# Mutations at the interface of a nanobody with ribonuclease VapC

The surface covered by the binder, a nanobody, consisted mainly of helices and adjoining loops of ribonuclease VapC from Spirochaetales. All structures and binding effects described here were computed, and none was measured.

Target sequence: MEYLCDTNVVGELMRREPDPRLLQWFRTMDRVFISVITVEETLFGLRRKGLVHKEAWFRRFLLGAAEVVPVDGETAAWAGERRGEHAAAGMTRTQADALIAACAWRRGLVVATRNVRDFEGYGLPVFNPFDQR

Starting nanobody: QVQLQESGGGLVQPGGSLRLSCAASGFTSSIFAYRWYRQAPGEEREFVAFINVENGKTNYADSVKGRFTISRDNGKNTLYLQMNSLKPEDTAVYFCVALSYRLEFSWGQGTQVTVSS

Co-folded model of the target and the binder:
């Protein structure tokens, strides 16, 4: 199985002492995927707080352990359609989460997230790497 | 701290073979995975091959599957990339990368592979 990690999973990997359950899971991976949206969110957060060491780590992580999934027209269309359907049904979804889910859909990936509820309802497999490990 | 030194690059004709080596030194017991990347002039670095030290699992980029083989010598902390049936598009600087249990990334300086008539 191949996994797309959401922004919070990436944030935990950047901690000085990440959750051992996440680390155990991550060590079984030959690679992980992240959305281009996660790249933007992560660099925004790191730059806003001036976290230069974590920014350097993140750039090495991108080169050494991750594959970035872009948002093309098909990905954007799917995200807009699903987010619109959810809004019509009374469920407000963030644009970022919808685009992250769309990247996973586009590449046939499992969404790895601590917050399973944020990705329920997209018809995608979702996995919590902080659970049972 | 882990240090990596690549070797074995050179000039080879299309259809030829090369074997790259990557010697690891320092706290090599901390390494759980190695990867090979390559970078052609003006291009982004491209994943080539992966090996997990603990379980021996390997993976390859589609462009090299069936032609390249990653392996390691457990007793000598040396990573190898056997490259067969080389093509001009394989021309690049090849880098080895080590990933530690504490998610520290170590990169070598690279070795040039040139595939040309």
């Amino acid at each position: 199985m191949e996994y797309l990690c959401d922004t919070n999973v990436v944030g935990e990997l950047m901690r000085r002492e990440p959750d051992p359950r996440l680390l155990q899971w991550f060590r079984t991976m030959d690679r992980v995927f992240i959305s281009v949206i996660t790249v933007e969110e992560t660099l925004f957060g790191l730059r806003r707080k001036g976290l230069v060491h974590k920014e350097a780590w993140f750039r090495r992580f991108l080169l050494g352990a991750a594959e970035v999934v872009p948002v093309d027209g098909e990905t954007a269309a799917w995200a807009g359609e699903r987010r619109g359907e959810h809004a019509a049904a009374g469920m407000t979804r963030t644009q970022a989460d919808a685009l992250i889910a769309a990247c996973a859909w586009r590449r046939g990936l499992v969404v790895a997230t601590r917050n399973v509820r944020d990705f329920e309802g997209y018809g995608l497999p979702v996995f919590n790497p902080f659970d049972q490990r | 701290q882990v240090q990596l030194q690549e070797s074995g690059g050179g000039l080879v004709q299309p259809g030829g073979s090369l074997r790259l080596s990557c010697a690891a030194s320092g706290f090599t017991s901390s390494i759980f995975a190695y990867r090979w990347y390559r970078q052609a002039p003006g291009e982004e670095r491209e994943f080539v091959a992966f090996i997990n030290v603990e379980n021996g699992k390997t993976n390859y980029a589609d462009s090299v599957k069936g032609r390249f083989t990653i392996s390691r010598d457990n007793g000598k902390n040396t990573l190898y990339l056997q490259m067969n049936s080389l093509k001009p598009e394989d021309t690049a600087v090849y880098f080895c990368v080590a990933l530690s249990y504490r998610l520290e990334f170590s990169w070598g300086q690279g070795t040039q592979v040139t595939v040309s008539s």

Residues are numbered sequentially along each chain, without antibody conventions. Each design was compared with its parent, the best design up to that point.

## 1. Lys57 in CDR2

Tyrosine in place of Lys57 was, in short, likely to worsen binding. The lysine had grazed target Asp30, whereas the tyrosine grazed Thr28. Binder Phe47 and Phe50 gained packing, but Tyr37 and Tyr101 lost their hydrogen bonds to target Leu63 and Arg27, which may have outweighed it. Lysine was retained.

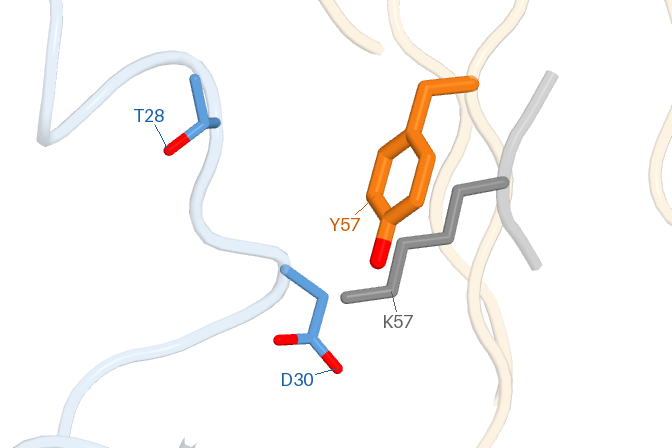
Tyrosine (orange) in place of Lys57 (gray), with target Thr28 and Asp30 (blue). The close-ups each come from a single predicted structure, whose polar contacts are dashed; the text follows the consensus of the predictions, so the two can differ.

## 2. Tyr101 in CDR3

Histidine in place of Tyr101 likely left complex formation unaffected. Both rings lay against target Arg27, and both residues hydrogen-bonded to it through their backbone, which a change of side chain can leave intact. The parent was kept.

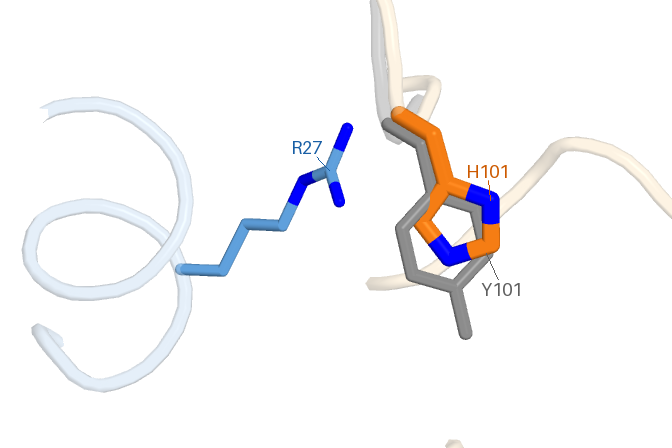
Histidine in place of Tyr101, with target Arg27.

## 3. Glu54 in CDR2

The model suggested that aspartate in place of Glu54 did not affect recognition of the target. Neither acid made a lasting contact, so shortening the side chain presumably mattered little. Glutamate stayed.

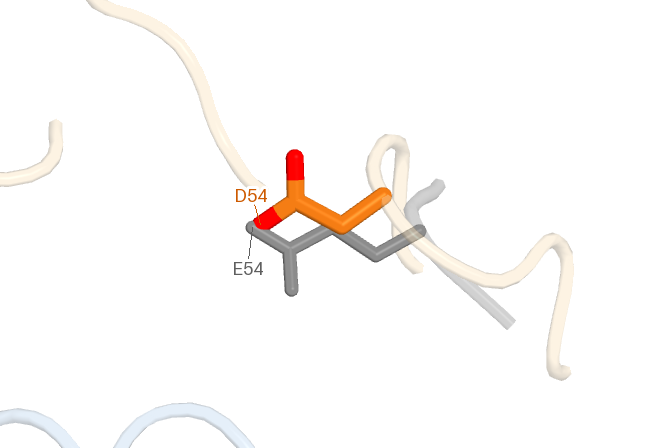
Aspartate in place of Glu54, with no target residue near enough to draw.

## 4. Asn52 in CDR2 and Leu103 in CDR3

With serine in place of Asn52 and isoleucine in place of Leu103, predicted binding was weaker than the parent's. The asparagine had hydrogen-bonded to the backbone of target Arg27, and the leucine had rested on a hydrophobic patch of target Leu13, Leu23, Phe26 and Trp57. The variant could not be placed reliably, so its contacts were unknown. Serine's shorter reach or isoleucine's branching near the backbone might have been responsible. Neither was adopted.

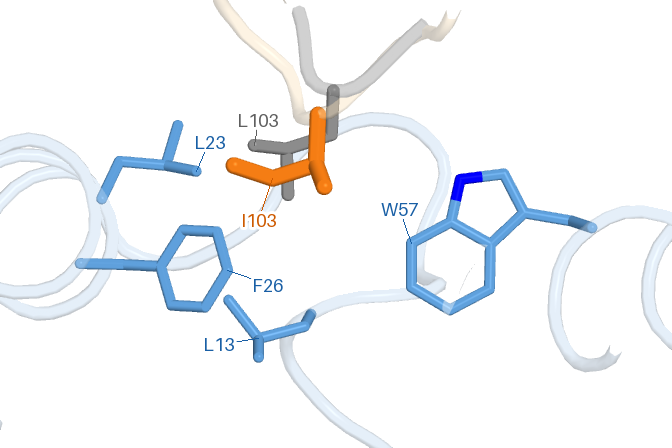
Isoleucine in place of Leu103, with target Leu13, Leu23, Phe26 and Trp57.

## 5. Phe32 in CDR1, Val97 and Arg102 in CDR3

Tyrosine in place of Phe32, isoleucine in place of Val97 and aspartate in place of Arg102 were together predicted to help binding. The tyrosine kept a ring against target Arg27. The isoleucine reached target Gly64, which the shorter valine had not, while position 102 remained out of steady contact. Binder Trp107 gained packing on target Arg60, and binder Tyr37 stopped packing on target Leu63. No single mutation could be credited, and all three entered the new parent.

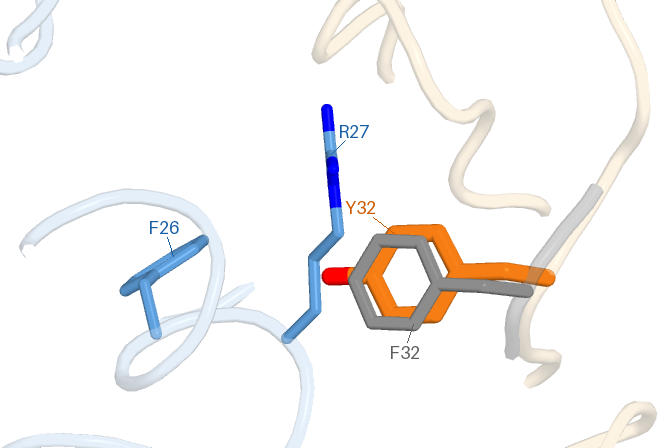
Tyrosine in place of Phe32, with target Phe26 and Arg27.

## 6. Ser100 in CDR3

Threonine in place of Ser100 registered as probably neutral for affinity. Neither residue engaged the target persistently, so the added methyl group apparently had little to act on. The parent was unchanged.

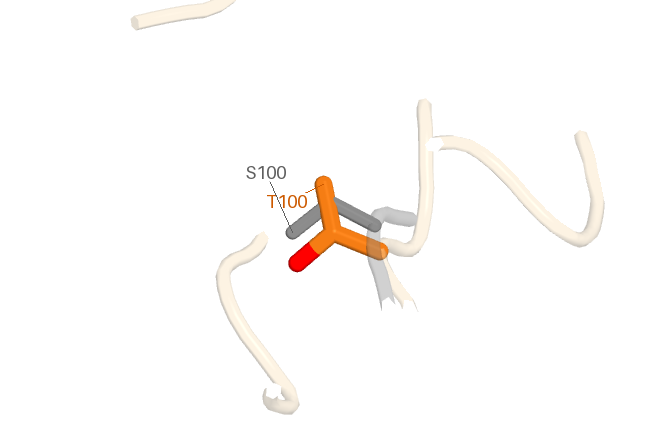
Threonine in place of Ser100, with no target residue near enough to draw.

## 7. Tyr101 in CDR3

In brief, glutamate in place of Tyr101 was expected to make no difference to binding. The backbone hydrogen bond to target Arg27 survived, but packing against it disappeared, and no salt bridge formed despite the opposite charges. Binder Arg35 also left target Ala65. The ring thus appeared dispensable, though tyrosine was retained.

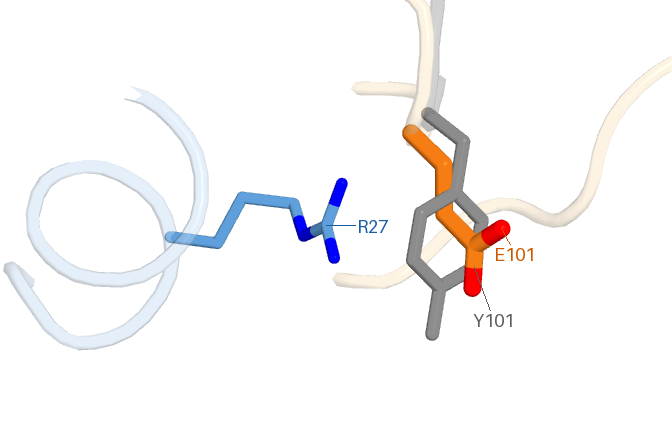
Glutamate in place of Tyr101, with target Arg27.

## 8. Phe50 in CDR2

Proline in place of Phe50 likely had no effect on complex formation. Its compact ring still lay against target Asp30. Binder Arg35 moved from target Ala65 to Asp30, binder Asn59 stopped packing on Asp30, and binder Phe105 reached target Phe26. These shifts may have balanced out, and phenylalanine stayed.

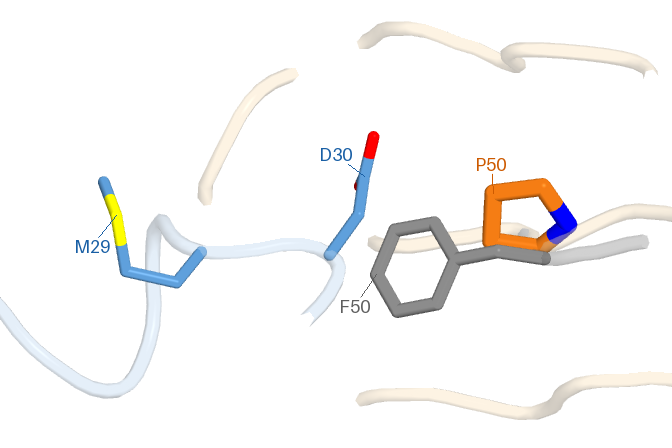
Proline in place of Phe50, with target Met29 and Asp30.

## 9. Leu99 in CDR3

The model suggested that alanine in place of Leu99 greatly enhanced recognition. The leucine had only brushed target Gly64, the alanine made no steady contact, and binder Arg35 lost its hydrogen bond to the Gly64 backbone. These losses did not explain the gain. Possibly the smaller side chain relieved crowding and let neighboring residues settle. This design became the parent.

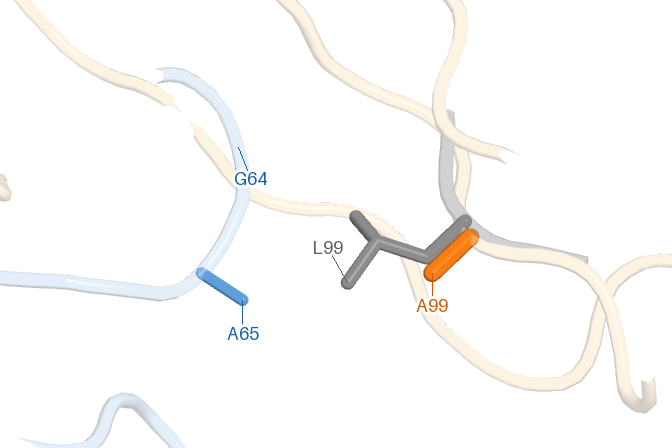
Alanine in place of Leu99, with target Gly64 and Ala65.

## 10. Asn59 in CDR2 and Ser100 in CDR3

With serine in place of Asn59 and threonine in place of Ser100, predicted binding was stronger than the parent's. Like the asparagine, Ser59 touched and hydrogen-bonded to target Asp30, a carboxylate well suited to a hydroxyl donor. Thr100 made no steady contact, and binder Phe105 left target Gly64, so the contacts offered no clear explanation. Threonine's earlier neutrality hinted at a role for Ser59, but that result came from a different parent. Both mutations were carried forward.

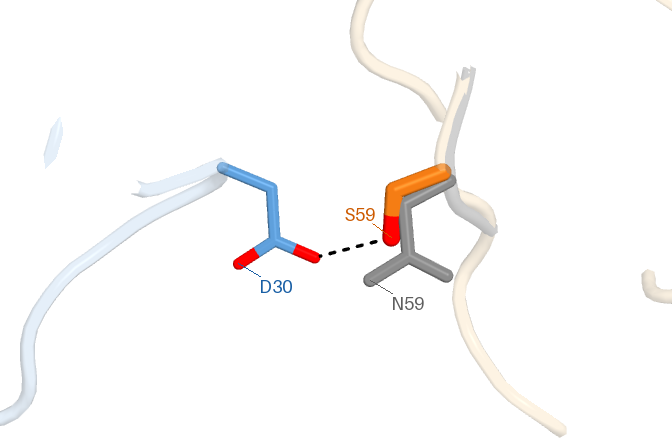
Serine in place of Asn59, with target Asp30.

## 11. Asn52 in CDR2, Leu103 and Phe105 in CDR3

Aspartate in place of Asn52, valine in place of Leu103 and tyrosine in place of Phe105 were together predicted to hurt binding severely. Position 52 only grazed target Arg27, before and after. The shorter valine kept its backbone hydrogen bond and touched target Phe26 and Trp57, but no longer reached Leu13 or Leu23. The more polar tyrosine lost target Phe26 and Trp57 and gained Gly64. Binder Tyr37 lost contact with target Gly64, and binder Arg45 its hydrogen bond to target Leu63. Poorer coverage of the hydrophobic patch was a plausible cause, though no mutation was isolated. All were discarded.

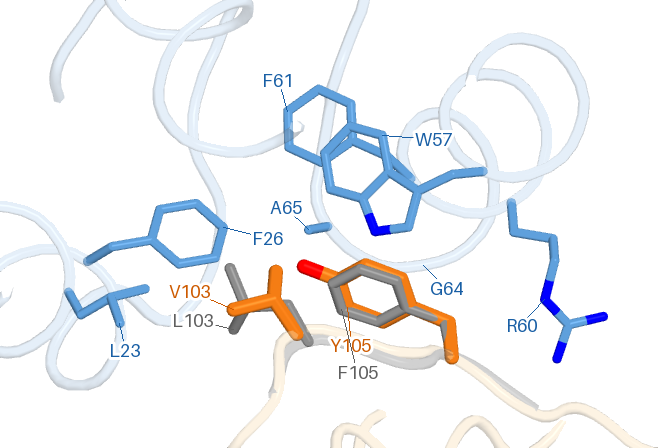
Valine in place of Leu103 and tyrosine in place of Phe105, with target residues including Leu23, Phe26, Trp57 and Phe61.

## 12. Tyr32 in CDR1 and Phe50 in CDR2

Leucine in place of Tyr32 with glycine in place of Phe50 registered as a large predicted loss of affinity. The leucine still met target Arg27, but without an aromatic face. The phenylalanine had covered target Met29 and Asp30, whereas glycine scarcely reached Asp30. Binder Arg35 and Phe105 regained contact with target Gly64, while Tyr37, Phe47 and Phe105 lost packing elsewhere. Unlike proline, glycine may have left a gap, although the leucine could also have contributed. The parent stood.

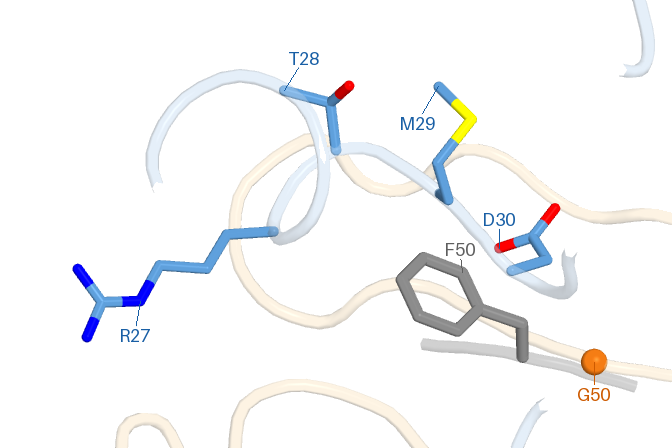
Glycine in place of Phe50, with target Arg27, Thr28, Met29 and Asp30.

## 13. Tyr101 in CDR3

Asparagine in place of Tyr101 was, in short, unlikely to change binding. It preserved both the packing and the backbone hydrogen bond with target Arg27, while contact with target Gly64 passed from binder Tyr37 to Phe105. As with histidine and glutamate, the backbone seemed to matter more than the side chain. Tyrosine remained.

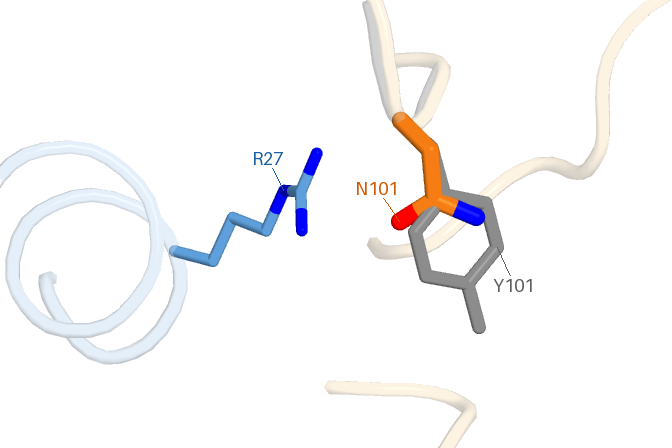
Asparagine in place of Tyr101, with target Arg27.

## 14. Asn52 in CDR2

Tryptophan in place of Asn52 likely disfavored complex formation strongly. The indole pressed against target Arg27, which the asparagine had only skimmed, while binder Tyr37 lost contact with target Gly64. These changes did not readily explain so large an effect. Since the serine and aspartate designs had also fared worse, albeit with other mutations, asparagine may have suited the local geometry. It was retained.

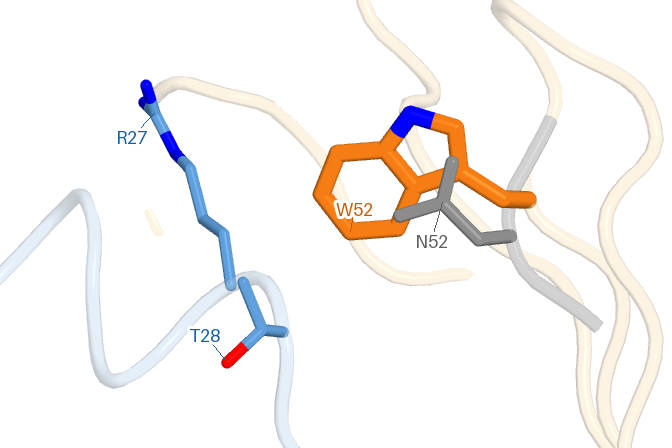
Tryptophan in place of Asn52, with target Arg27 and Thr28.

## 15. Tyr32 and Arg35 in CDR1

The model suggested that aspartate in place of Tyr32 with glutamate in place of Arg35 greatly hindered recognition. The tyrosine had lain against target Arg27. The arginine had touched target Ala65 and hydrogen-bonded to the backbone of Met29 and Asp30. No dependable binding geometry emerged for the variant. Glutamate cannot normally donate such bonds and might be repelled by target Asp30, but loss of the ring could also have mattered. Neither mutation was kept.

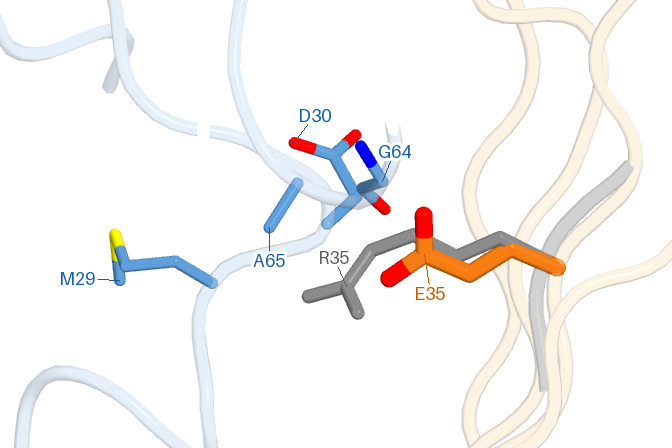
Glutamate in place of Arg35, laid onto the parent's pose, with target Met29, Asp30, Gly64 and Ala65.

## The final design and the preferences of the target

Design 10 was the best overall, with a confidently modelled interface and far better predicted binding than the start. It carried Tyr32, Ser59, Ile97, Ala99, Thr100 and Asp102.

Final nanobody: QVQLQESGGGLVQPGGSLRLSCAASGFTSSIYAYRWYRQAPGEEREFVAFINVENGKTSYADSVKGRFTISRDNGKNTLYLQMNSLKPEDTAVYFCIAATYDLEFSWGQGTQVTVSS

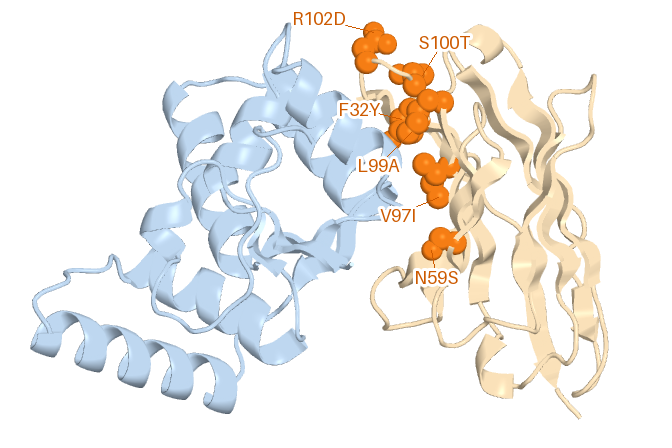
The final complex, with the target pale blue, the binder pale orange and the mutated side chains as orange spheres.

The predictions favored binder Leu103 and Phe105 over the hydrophobic patch around target Phe26 and Trp57, with a small residue at 99. Along target Arg27 to Asp30, they favored an aromatic ring at binder position 32, arginine at 35, a side chain with some bulk at 50, asparagine at 52 and a small hydrogen-bond donor at 59. Position 101 bonded through its backbone and tolerated varied side chains. Binder Tyr37, Arg45, Ile97 and Trp107 covered the target from Arg60 to Ala66, and binder Glu104 formed a salt bridge with target Arg60.

The clearest mutations to avoid, by these predictions, were tryptophan at binder position 52 and tyrosine at 57. Isoleucine or valine at 103, tyrosine at 105, glycine at 50, glutamate at 35 and loss of the ring at 32 were also suspect, although each was examined only in combination.